# Substitutions in a minibinder against a DUF3253 domain

The binder covers a mixed surface on the DUF3253 domain-containing protein from Cyanophyceae. Helices supply most of the charged side chains there, while loops and a strand add polar groups, further charges and a nonpolar patch. The binder, an 88-residue minibinder, meets this surface with its first and third helices.

Target sequence: MPDRALIRKTILEKVQQRGLDKTICPSEVARMLGGEEWRSLMDDVRSVGLDLVKQGHIEVTQQGNVVDIQTVKGPIRFRITQKGLKLFNKREQ

Starting binder sequence: SLDALLALAGDVLDDLEAKGGKMSVEELVNKLKEVERLVSETESKKELKLMLDNLLETRLAFIMANAPPEVMKELDDTIALAKEKLAQ

Predicted starting complex, target first:
């Protein structure tokens, strides 16, 4: 089972690859790491996503608007922030 | 490939959700025709299953974004193709 560090790394890689102003679906991360068992990872992906939001590295959006991942219902997206992009570039050095 | 499908579907959805989206209905449909071509080229049942799961989730997001009927039709055609190939 993928640990939280791998989930964090995968979220950051995928949102960084999309770039500013583009989004990913959180289930993309779950599907990459869990394959056909991806649904079992969704709670962990959302939990790690919340940590990244609290650190200012990503935003959660719904219908193009930044939302609170803890209260929103329905489909959401992850998007990298400028701070998150700077963090990713620093680690690449 | 699954990664190419995810990027193309994501581009359409990002445009549908953007204030003042930049793509015409024809451009959105053409991008989804590229998704359909990727599905048609995929023979792995494992990969087709992952594509279908993503397309069904994408469909919900398109509905919430009020996607034009032509865009929804092309997505539904792509979903139907994936289902047909899985049933072979």
């Amino acid at each position: 089972m993928p640990d939280r560090a791998l989930i964090r790394k995968t979220i950051l890689e995928k949102v960084q690859q999309r770039g500013l102003d583009k989004t990913i679906c959180p289930s993309e991360v779950a599907r990459m790491l869990g394959g056909e068992e991806w649904r079992s990872l969704m709670d962990d992906v959302r939990s790690v996503g919340l940590d990244l939001v609290k650190q200012g590295h990503i935003e959660v959006t719904q219908q193009g608007n930044v939302v609170d991942i803890q209260t929103v219902k329905g489909p959401i997206r992850f998007r990298i922030t400028q701070k998150g992009l700077k963090l990713f570039n620093k680690r690449e050095q | 490939s699954l990664d190419a499908l995810l990027a193309l579907a994501g581009d359409v959805l990002d445009d549908l959700e953007a204030k003042g989206g930049k793509m015409s209905v024809e451009e959105l449909v053409n991008k989804l025709k590229e998704v359909e071509r990727l599905v048609s080229e995929t023979e792995s049942k494992k990969e087709l299953k992952l594509m279908l799961d993503n397309l069904l989730e994408t469909r919900l997001a398109f509905i919430m974004a009020n996607a034009p009927p032509e865009v929804m039709k092309e997505l539904d055609d792509t979903i139907a193709l994936a289902k047909e190939k899985l049933a072979q």

At the start, binder helix 1 lies against target R18, K22, T23, E28, Q63 and R77, and helix 3 reaches target S27, R31, Q63 and P75. Every structure and every effect on binding described here is computed, not measured. Each trial makes one substitution in the current lead, the best design up to that point, and is compared with it.

## 1. L50M

L50M, in helix 3, leaves predicted binding about the same. The leucine only grazes target R31, G35 and E36, and the methionine finds no lasting partner. Elsewhere, binder A7 gains a backbone hydrogen bond to target R18 and binder D53 a salt bridge with target R31, while binder L60 leaves target P75. The starting design remains the current lead.

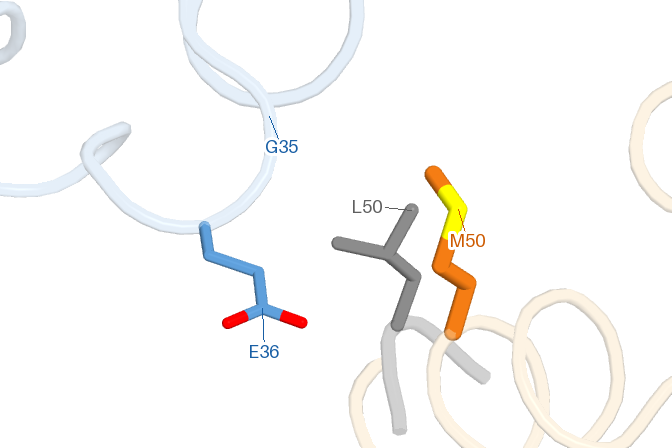
L50M beside target G35 and E36, with the old side chain in gray, the new one in orange and target residues in blue. These views use one predicted model apiece and draw its polar contacts as dashes; the description keeps to bonds found in a majority of the models.

## 2. A61F

A61F, also in helix 3, brings a large predicted gain. The alanine has no stable contact with the target, whereas the phenylalanine rests against target C25, P75, I76 and R77. Binder E57 also comes to touch C25, although binder L60 loses P75. The ring probably buries a largely nonpolar patch that a methyl group cannot reach. This variant becomes the current lead.

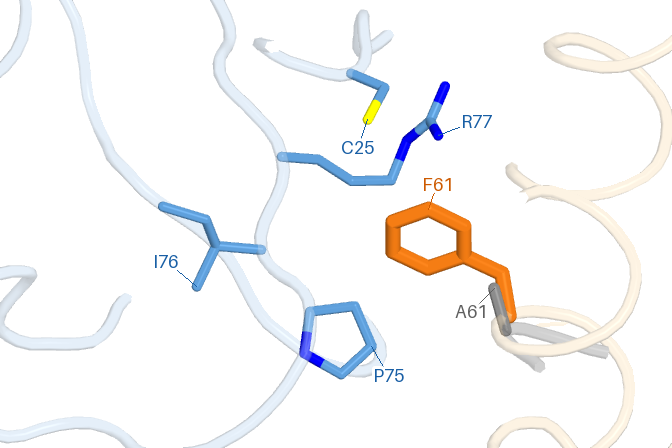
A61F with target C25, P75, I76 and R77.

## 3. L13D

The predicted effect of L13D, in helix 1, is negative. The leucine lies against target R77. The aspartate forms a salt bridge with that arginine instead, and binder D14 gains one too. These charge pairs may not repay the loss of nonpolar contact and the cost of drawing a carboxylate out of water. The current lead keeps L13.

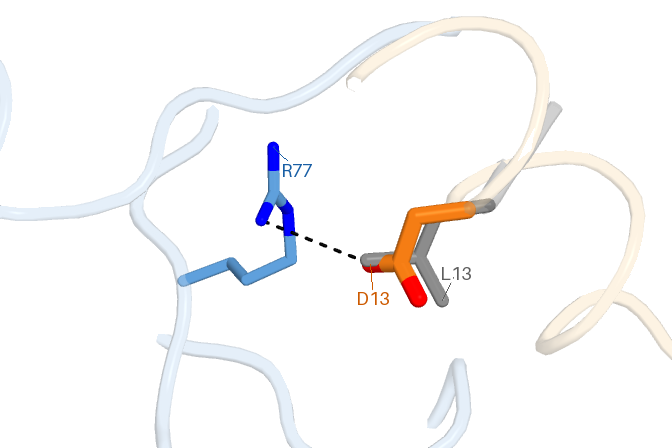
L13D next to target R77.

## 4. D11E

With D11E in helix 1, the design is expected to be a much weaker binder. The aspartate forms salt bridges with target R18 and K22, but the glutamate only brushes K22. Target R18 also loses its backbone hydrogen bond with binder G10 and its salt bridge with binder D14. Since the charge is unchanged, the extra methylene seems enough to upset the network around R18. D11 is retained.

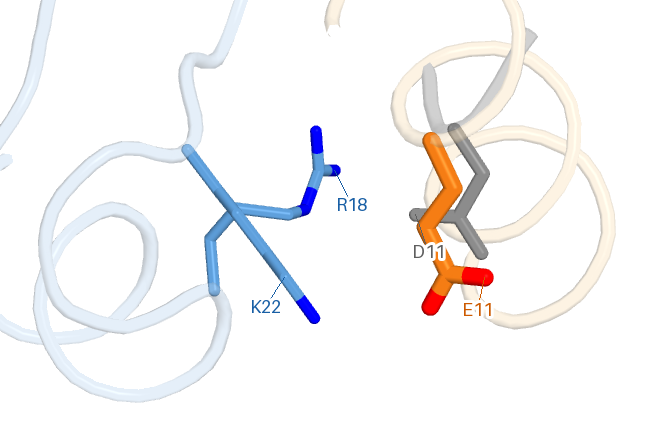
D11E with target R18 and K22.

## 5. D14T

D14T, a turn further along helix 1, underperforms by a wide margin in silico. The aspartate forms a salt bridge with target R18, touches K22, and hydrogen-bonds to the side chain and backbone of T23. The threonine variant cannot be placed reliably on the target, so its contacts are unknown. A neutral, β-branched side chain plausibly lacks both the charge and the reach for this role, and the substitution is dropped.

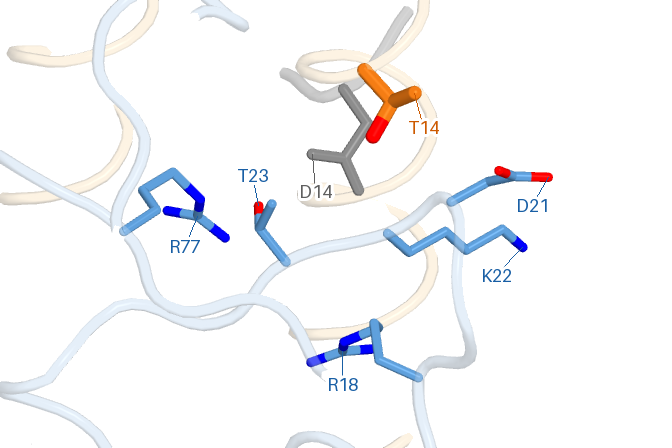
D14T with target R18, D21, K22, T23 and R77.

## 6. D14N

D14N gives a predicted loss. The asparagine preserves the aspartate's hydrogen bonds to target T23 and its contact with K22, but the salt bridge with R18 becomes a hydrogen bond. Binder L50 also loses contact with target R31. The penalty is milder than for threonine, which suggests that aspartate's shape does part of the work and its charge adds to it. D14 stays.

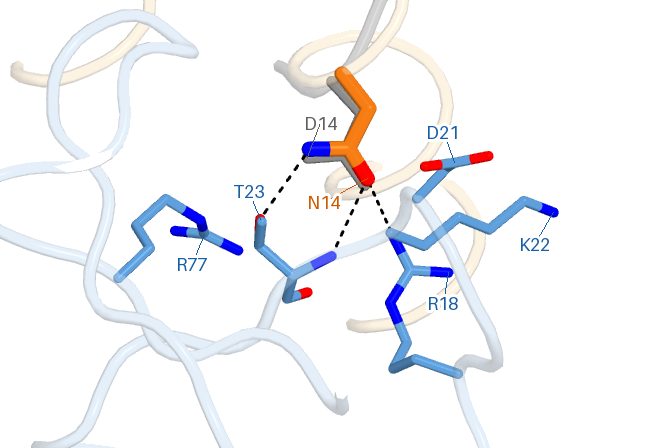
D14N with target R18, D21, K22, T23 and R77.

## 7. L13F

The L13F variant is expected to be a weaker binder than the current lead. Like the leucine, the phenylalanine sits against target R77. Binder E17 gains hydrogen bonds to the backbone of target Q63 and G64, while binder M64 loses its backbone hydrogen bond to Q63. The bulkier ring may shift how the binder meets that loop. It is not carried forward.

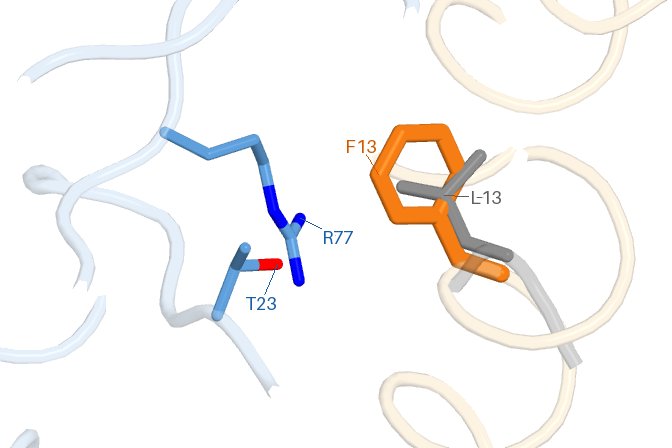
L13F next to target R77.

## 8. G10E

For G10E, in helix 1, the predicted effect is negative. The glycine's backbone hydrogen bond to target R18 survives, and the glutamate adds salt bridges with target R18 and R77. However, it also lies close to the like charge of target E28, and binder L50 and M64 lose contact with target R31 and Q62, respectively. Repulsion or crowding probably outweighs the new pairings, and the current lead keeps its glycine.

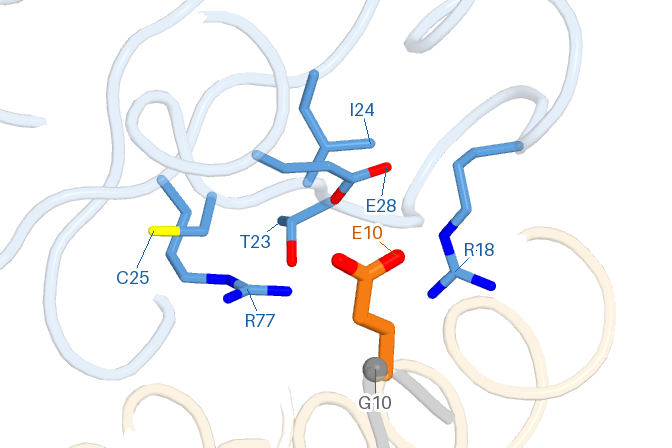
G10E among target R18, T23, I24, C25, E28 and R77.

## 9. L13V

L13V outperforms the current lead in silico. Valine touches target R77 as leucine does, and nothing changes elsewhere, so the contacts do not explain the gain. Taken with the aspartate and phenylalanine results, it suggests that this position suits a compact, nonpolar side chain. The variant, carrying A61F and L13V, becomes the current lead.

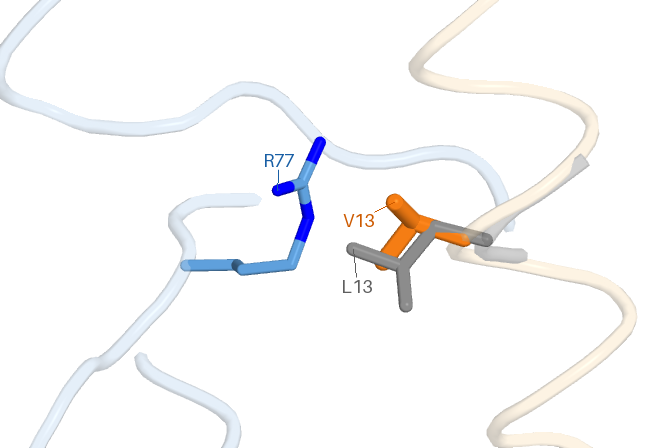
L13V next to target R77.

## 10. E17N

E17N, in helix 1, is about neutral for predicted binding. Glutamate and asparagine both rest against target Q63, and the only other difference is that binder D53 loses its packing against target R31. Neither the charge nor the full length of glutamate appears necessary beside this polar loop. The current lead is unchanged.

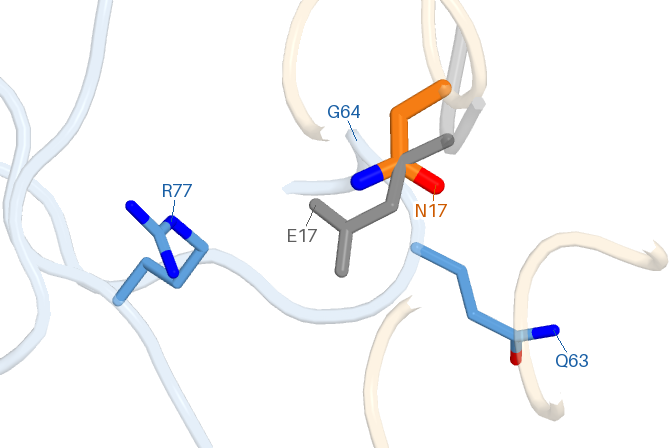
E17N with target Q63, G64 and R77.

## 11. D11Y

A large predicted loss follows from D11Y. The tyrosine leans on target R18 but cannot replace the aspartate's salt bridges with R18 and K22. R18 also loses its backbone hydrogen bonds with binder A7 and G10 and its salt bridge with binder D14. As with glutamate, the disruption extends beyond the substituted residue, so D11 may hold the arginine in place for its neighbors. The tyrosine is not kept.

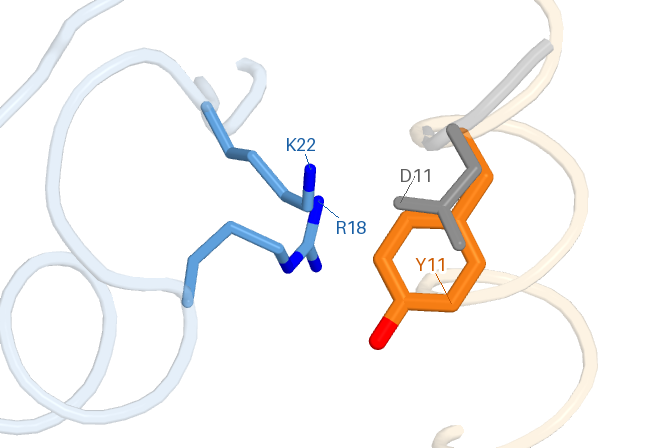
D11Y with target R18 and K22.

## 12. D11W

The predicted effect of D11W is strongly negative. The tryptophan lies against target K22, and the aspartate's salt bridges are gone. Binder A7, G10 and D14 lose the same bonds to target R18 as they do with tyrosine. Aromatic contact with a basic side chain appears to be a poor exchange for a short, well-placed carboxylate, and D11 remains.

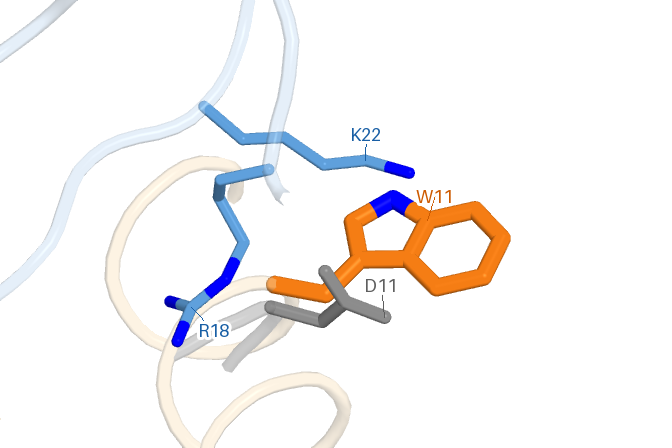
D11W with target R18 and K22.

## 13. E17V

E17V underperforms in silico. The valine keeps the glutamate's contact with target Q63 and also touches G64. Binder D53 loses its packing against target R31, but that happens without penalty in E17N, so the contacts offer no clear cause. Because asparagine is tolerated and valine is not, the position may prefer a polar side chain. The current lead keeps E17.

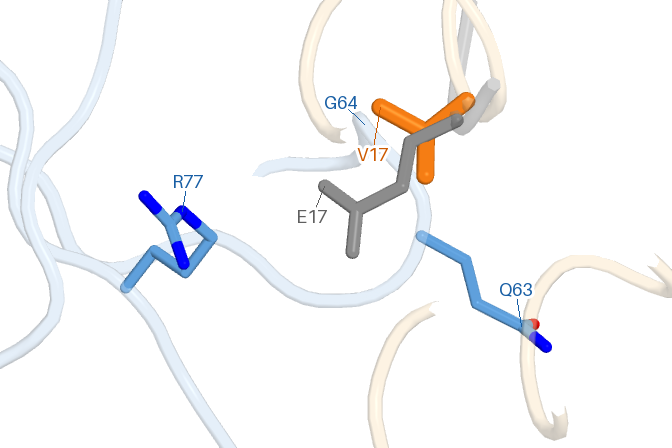
E17V with target Q63, G64 and R77.

## 14. F61M

F61M is expected to make a weaker binder. The methionine still reaches target C25, P75 and R77, but it misses I76, which the phenylalanine touches. Binder D53 again loses its packing against target R31. A slim, flexible chain probably covers the patch less fully than a broad ring, in keeping with phenylalanine's predicted advantage over alanine. F61 stays.

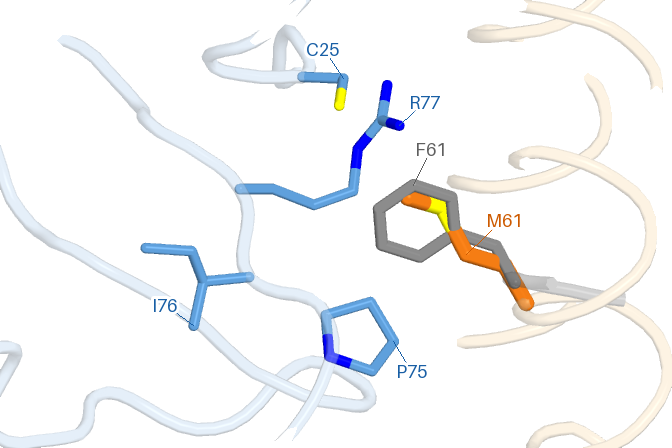
F61M with target C25, P75, I76 and R77.

## 15. N54E

N54E, in helix 3, produces no clear predicted gain or loss. The asparagine makes only glancing contact with target E28 and R31. The glutamate lies along R31 and forms a salt bridge with it, but also brings its negative charge near E28. Binder L50 gains contact with target G35. Attraction and repulsion may roughly cancel, and the current lead keeps N54.

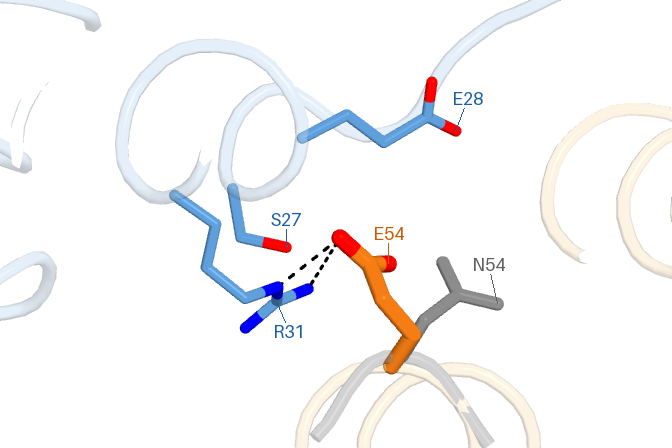
N54E with target S27, E28 and R31.

## 16. L6Q

L6Q, in helix 1, yields a predicted gain. The glutamine maintains the leucine's contact with target E28 and adds a hydrogen bond to target R31. A neutral amide plausibly suits these opposite charges, since it can hydrogen-bond without repelling either.

Changes elsewhere may contribute. Binder D3 gains a salt bridge with target K14, and binder K46 and L50 meet target E36 and G35, respectively. Packing is lost between binder D53 and target R31 and between binder E57 and target C25. This variant becomes the current lead.

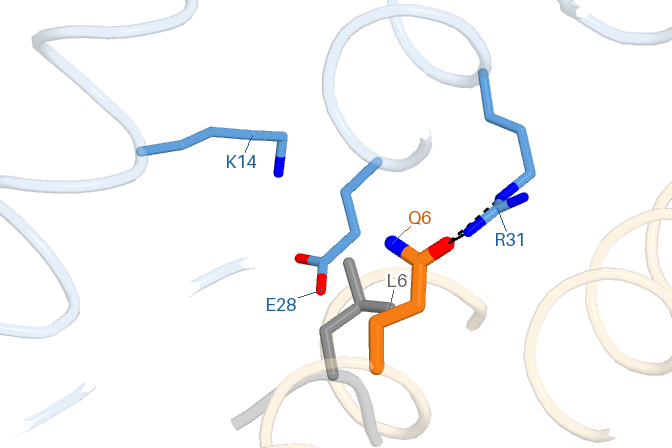
L6Q with target K14, E28 and R31.

## The best design and what the target favors

The best design of the series combines L6Q, L13V and A61F. It is expected to be a much stronger binder than the starting design, and its interface is predicted with confidence.

Final binder sequence: SLDALQALAGDVVDDLEAKGGKMSVEELVNKLKEVERLVSETESKKELKLMLDNLLETRLFFIMANAPPEVMKELDDTIALAKEKLAQ

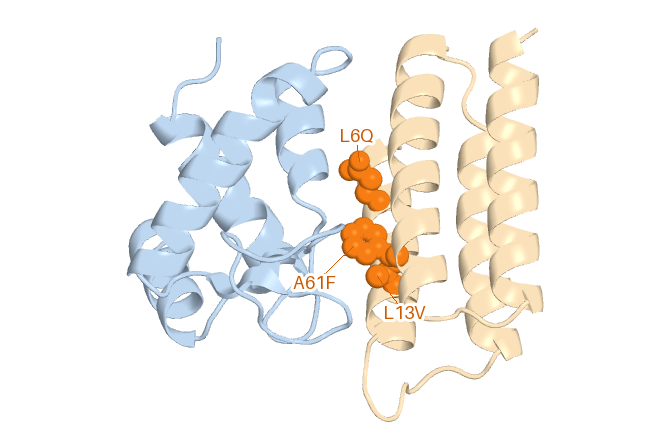
The whole final complex, with the target in pale blue, the binder in pale orange and the side chains changed by L6Q, L13V and A61F as orange spheres.

The predictions favor an interface built on an acidic anchor and an aromatic one. On helix 1, binder D11 and D14 engage target R18, K22 and T23, supported by backbone hydrogen bonds from binder A7 and G10 to R18. Aspartate does best at both 11 and 14 among the residues tried. On helix 3, position 61 favors phenylalanine, which covers target C25, P75, I76 and R77.

Around these anchors, the predictions favor glutamine at binder position 6, glycine over glutamate at 10, a compact nonpolar residue such as valine at 13, and a polar residue at 17. Positions 50 and 54 each tolerate the one substitution tried. In the final model, binder D53 meets target W38 and R39, binder E57 meets target S27 and R31, and binder M64 meets target Q62, Q63 and P75, but no trial tests those positions.

The predictions argue against lengthening D11 or making it aromatic, removing the charge of D14, giving up the ring at 61, and placing an acidic or aromatic residue at 13. They also advise caution with new carboxylates near target E28. Added salt bridges at binder positions 10, 13 and 54 bring no predicted gain, so on this surface a charge appears to help only where its length and its neighbors also suit.